# Designing an antibody against monooxygenase YcnE

The target is monooxygenase YcnE from Burkholderiales: MHYVFARITVKPEVAELAKSLLLDLVAKSRQHPGCMAYELFQQTEAPHVFQTVEHWKDKADAEAHMKTLHVGAALAAASPLLATGPEIVAYGRLA

The starting antibody Fv, with each chain numbered sequentially: VH: EVQLQESGPSLVKPSQTLSLTCSVTGDSVTNGNWSWIRKFPGNKLEYMGYIFYGGITFYHPSLKSRISITRDTSKNQYYLQLNSVTTEDTATYYCASISNYVWGAGTTVTVSS VL: DIVLTQSPATLSVTPGDSVSLSCRASQSVLKFLHWYQQKSHESPRLLIKYASQSMSGIPSRFSGSGSGTDFTLSINSVETEDFGMYFCQQLYGELYTFGGGTKLEIK

All structures and outcomes here are computed predictions, unverified by measurement.

## 1. What does heavy Y53F + heavy F58Y do to predicted binding?

It enhances it, and both swaps are kept. In CDR-H2, heavy Y53 touches only target P86, whereas phenylalanine also lies against L82 and G85, a nonpolar loop that plausibly suits a ring without a hydroxyl. Heavy position 58 gains a contact with target A76. Neither swap can be credited alone.

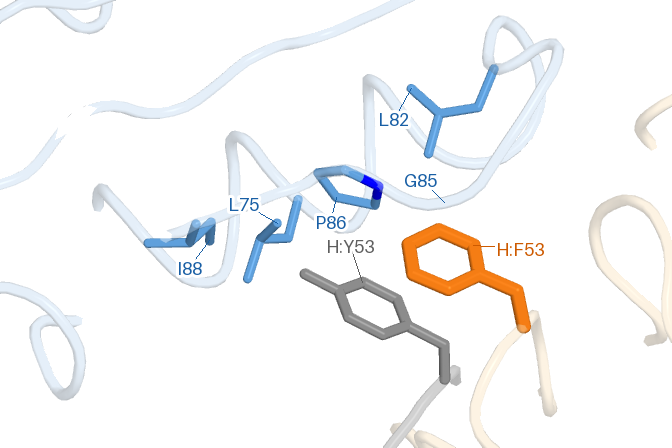
Heavy Y53F beside target L75, L82, G85, P86 and I88, with the old side chain gray, the new orange and the target blue. These views use one predicted model apiece and draw its polar contacts as dashes; the text follows the consensus of the predictions, so the two can differ.

## 2. Does light L95P reduce predicted binding?

Yes, sharply, so it is dropped. Neither residue at this CDR-L3 position steadily touches the target. Next door, light E94 moves from target G72 to A76, so proline may reshape the loop, but the contacts leave the size of the loss unexplained.

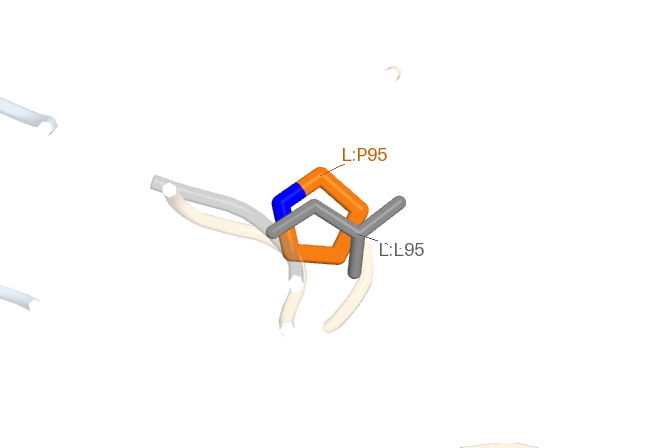
Light L95P, with no target residue close enough to draw.

## 3. Is heavy I98M predicted to bind worse than the running best?

No, it is better, and it is carried forward. Both side chains in CDR-H3 rest on target P80, and heavy N33 now joins them there. Unbranched, flexible methionine may let the loops settle more closely around the proline.

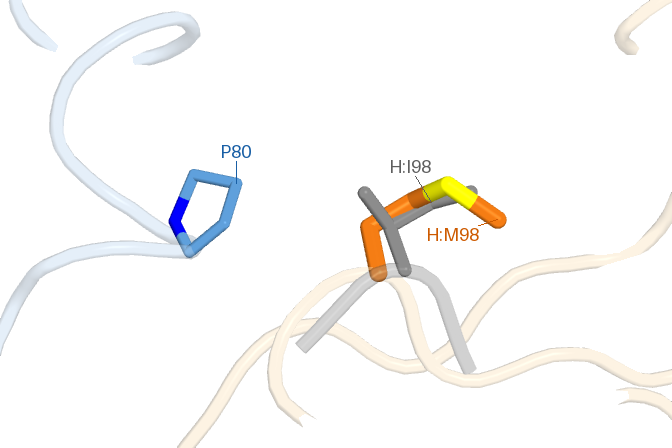
Heavy I98M next to target P80.

## 4. How does heavy G54F affect predicted binding?

It greatly reduces it and is not kept. Glycine makes no steady contact, and the new CDR-H2 ring only grazes target P86. Heavy N33 loses target P80 and light L30 loses target D24, suggesting that the bulk fits poorly in these surroundings.

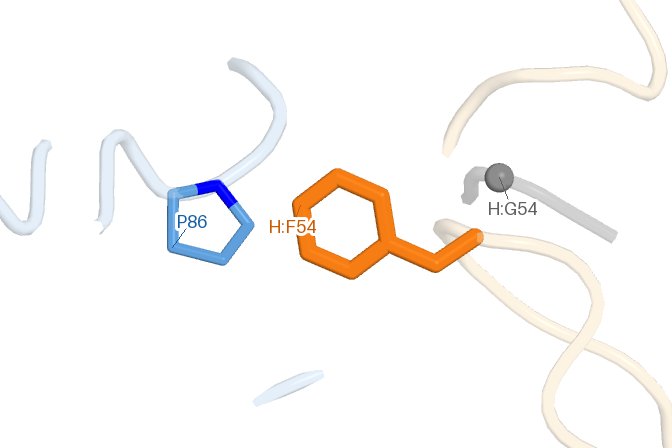
Heavy G54F next to target P86.

## 5. Does heavy F53L + light L30I weaken predicted binding?

Yes, considerably, and both are discarded. Heavy F53 spans target L75, L82, G85 and P86, but leucine misses L75 and L82. In CDR-L1, isoleucine keeps target D24 and lets go of L21. Either loss of hydrophobic contact could be responsible.

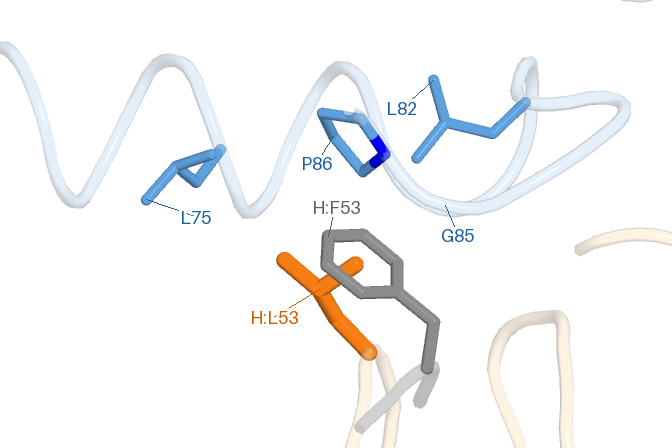
Heavy F53L with target L75, L82, G85 and P86.

## 6. Is heavy Y50S a worse predicted binder than the running best?

Yes, far worse, so tyrosine stays. This CDR-H2 ring only brushes target A76 and S79, and serine has no steady contact. Neighbouring contacts rearrange, with heavy Y58 losing its hydrogen bond to the target's G72 backbone. The ring may support the residues around it.

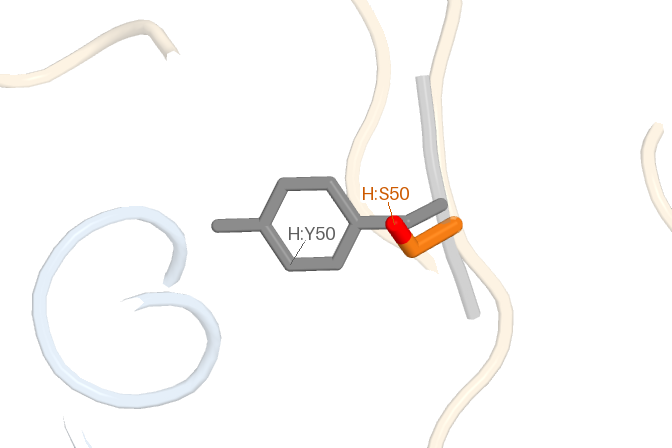
Heavy Y50S, with the old binder laid onto the new pose and no target residue near enough to draw.

## 7. What follows for predicted binding from heavy N33H + light Y50N?

It falls steeply, and neither swap is kept. In CDR-H1, histidine preserves the hydrogen bond to target S79 and the contact with P80. In CDR-L2, tyrosine covers target L17 and L81, while asparagine reaches only L17. That lost coverage is a plausible cause, though it is not isolated.

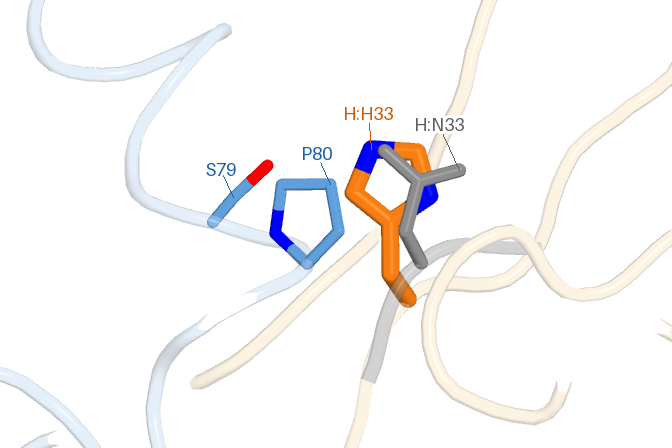
Heavy N33H beside target S79 and P80.

## 8. Does light Y92Q lower predicted binding?

Yes, it lowers it, and it is set aside. In CDR-L3, tyrosine leans on target L21 and hydrogen-bonds to D24 and K28. Glutamine merely skims target L21, D24, A73 and A77, and heavy Y58 loses its hold on target G72 and A76.

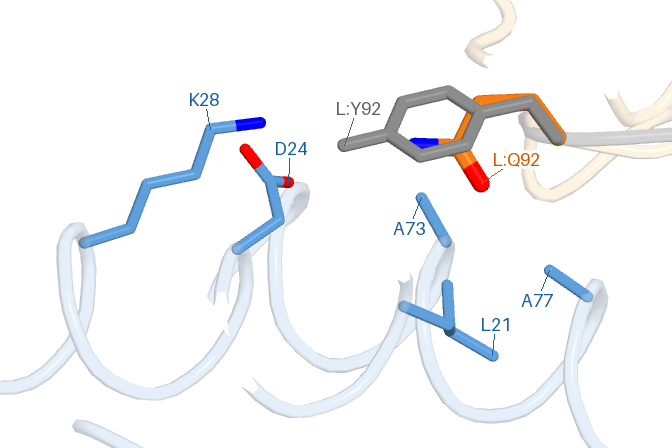
Light Y92Q among target L21, D24, K28, A73 and A77.

## 9. Is light Y92N predicted to be worse than the running best?

No, it is about equivalent, and the running best stands. Asparagine also gives up tyrosine's hydrogen bonds, only brushing target L21, A73 and A77, so those bonds appear dispensable. Heavy F53 gains target T84, but the contacts do not clearly explain why asparagine outdoes glutamine.

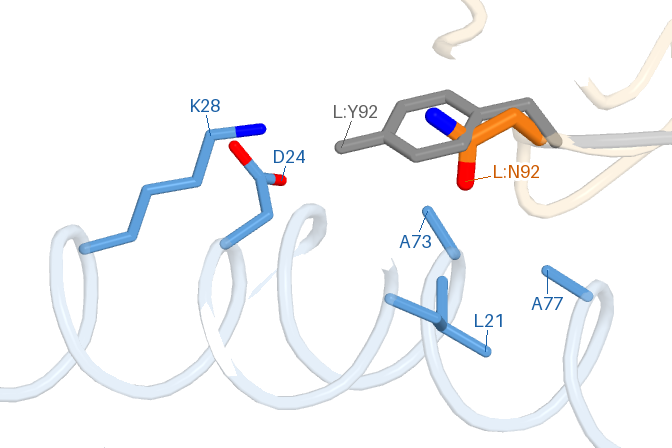
Light Y92N among target L21, D24, K28, A73 and A77.

## 10. What is the predicted effect of light Y50Q on binding?

Binding is much reduced, and the swap is dropped. Tyrosine lies against target L17 and L81, but with glutamine the complex has no dependable predicted arrangement. A flexible polar side chain is probably a poor cover for these leucines.

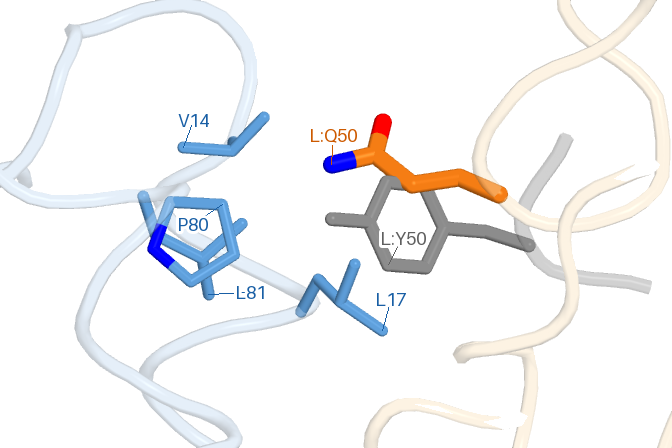
Light Y50Q with target V14, L17, P80 and L81.

## 11. Does light G93L + light E94F reduce predicted binding?

Yes, by a wide margin, so neither stays. In CDR-L3, glycine skims target A73 and A76, and leucine only A73. Glutamate contacts target G72 and A73, and phenylalanine only G72. The added bulk may not fit against this helix of small residues.

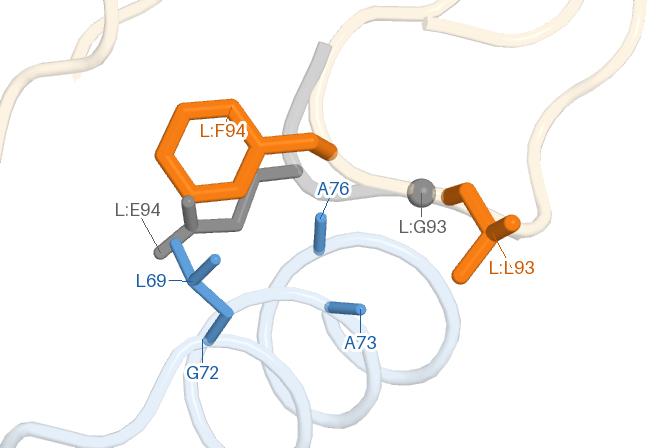
Light E94F and light G93L near target L69, G72, A73 and A76.

## 12. Is heavy Y50F + light Y50F worse in predicted binding than the running best?

Yes, much worse, and both tyrosines remain. The heavy ring now sits more firmly on target A76, and the light ring adds target V14 to L17 and L81. Elsewhere, heavy Y58 loses target A76 and light L30 loses target D24. One or both hydroxyls may matter, though the contacts do not show how.

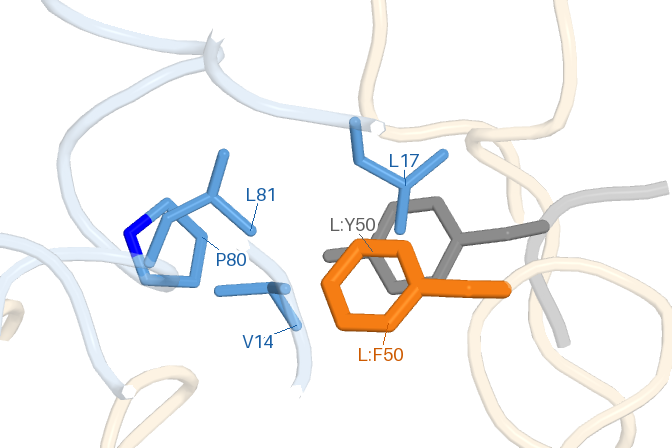
Light Y50F with target V14, L17, P80 and L81.

## 13. How does heavy F52I + heavy G54F + light L30R + light L95P change predicted binding?

It enhances it, and all four are carried forward. Light L30 lies against target L21 and D24, whereas arginine forms a salt bridge with acidic D24 and a hydrogen bond to S20. Heavy I52 keeps phenylalanine's contacts with target L75 and S79. Where glycine made no steady contact, heavy F54 rests on target P86 and I88. Light P95 still has no steady contact.

Elsewhere, heavy Y101 gains a hydrogen bond to target K11, while light Y92 loses its bonds to target D24 and K28. Heavy G54F and light L95P each fare badly alone, so context evidently matters. The smaller heavy I52 may make room for the new ring, but no swap's share is isolated.

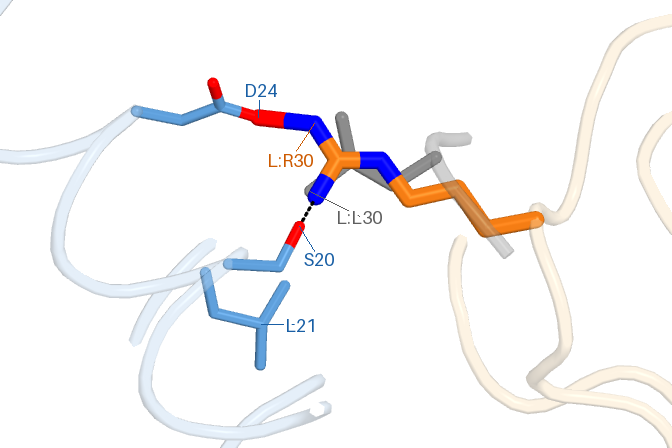
Light L30R beside target S20, L21 and D24.

## 14. Does heavy Y50D + heavy F53P + light R30S + light Y50F weaken predicted binding?

Yes, severely, and the set is discarded. The candidate cannot be placed reliably on the target. It removes the rings facing target A76 and the L75, L82 and P86 patch, the arginine paired with target D24, and the light Y50 hydroxyl. Any of these could contribute.

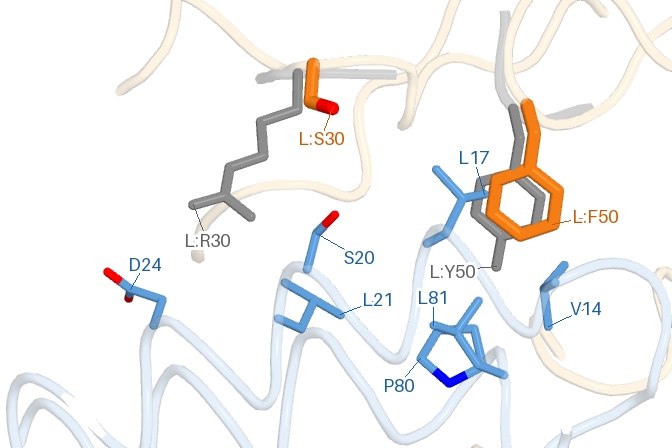
Light Y50F and light R30S with target V14, L17, S20, L21, D24, P80 and L81.

## 15. Is light L91F predicted to bind worse than the running best?

Yes, far worse, so leucine stays. This CDR-L3 leucine nestles against target P80, and phenylalanine leaves the binding arrangement uncertain. With heavy N33 and heavy M98 also on that proline, there may be no room for a ring.

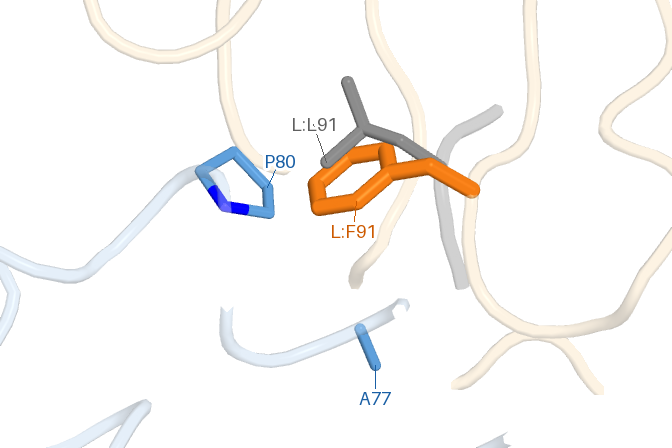
Light L91F near target A77 and P80.

## 16. What does heavy N33G + light Y50W mean for predicted binding?

It drops sharply, with no trustworthy modelled complex, and neither swap is kept. Glycine removes the side chain that meets target S79 and P80. Tryptophan may be too large where tyrosine covers target V14, L17 and L81. The two effects cannot be separated.

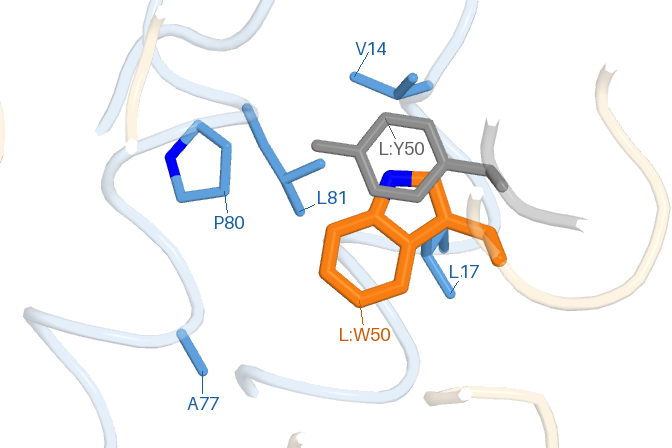
Light Y50W with target V14, L17, A77, P80 and L81.

## 17. Does heavy N31Y + heavy N33H + light Y92F + light Y96T reduce predicted binding?

Yes, greatly, and all are dropped. Heavy position 31 adds target T84 to G85, heavy H33 keeps the bond to target S79, and light F92 stays on target L21. Threonine, however, loses light Y96's hydrogen bond to the target's A76 backbone, and heavy Y58 leaves target G72 and A76. A loosened grip on this helix is a plausible explanation.

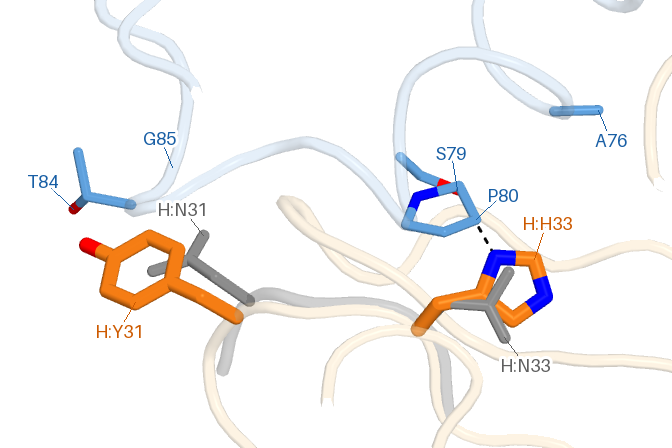
Heavy N33H and heavy N31Y with target A76, S79, P80, T84 and G85.

## 18. Is light L91Y a worse predicted binder than the running best?

Yes, much worse, and it is not kept. Leucine's fit against target P80 again gives way to an unreliable placement. Phenylalanine and tyrosine fare alike, pointing to the ring's size or shape as the trouble.

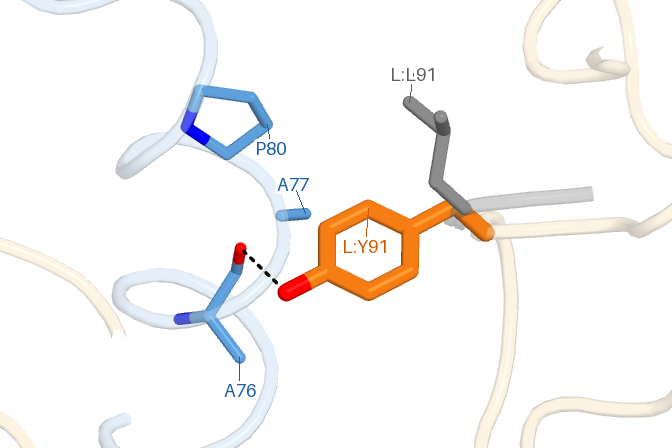
Light L91Y near target A76, A77 and P80.

## Which design comes out best, and what does this target want?

Candidate 13 is best overall, with a confidently modelled interface and far better predicted binding than the start. It carries heavy F52I + Y53F + G54F + F58Y + I98M and light L30R + L95P.

Its sequence: VH: EVQLQESGPSLVKPSQTLSLTCSVTGDSVTNGNWSWIRKFPGNKLEYMGYIIFFGITYYHPSLKSRISITRDTSKNQYYLQLNSVTTEDTATYYCASMSNYVWGAGTTVTVSS VL: DIVLTQSPATLSVTPGDSVSLSCRASQSVRKFLHWYQQKSHESPRLLIKYASQSMSGIPSRFSGSGSGTDFTLSINSVETEDFGMYFCQQLYGEPYTFGGGTKLEIK

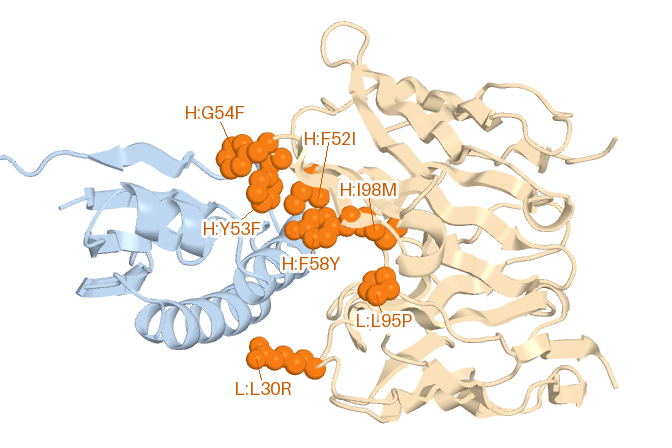
The whole final complex, with the target pale blue, the binder pale orange and side chains that differ from the start as orange spheres.

The predictions favor hydrophobic cover with polar anchors. Heavy I52, F53 and F54 together cover target L75, L82, P86 and I88, while light F32, Y50 and Y92 cover target V14, L17, L21 and L81. Target P80 suits nonaromatic, greasy side chains at heavy M98 and light L91.

Tyrosines at heavy 50, heavy 58 and light 96 hold the helix around target A76, the last two through hydrogen bonds to its backbone. The other anchors pair heavy N33 with target S79, heavy S99 and Y101 with target K11, light Q53 with the backbone of target E13, and positively charged light R30 with target S20 and D24.

The predictions discourage rings at light 91, bulk at light 93 and 94 together, and replacing either Y50. They favor heavy F54 and light P95 only in combination with heavy I52 and light R30.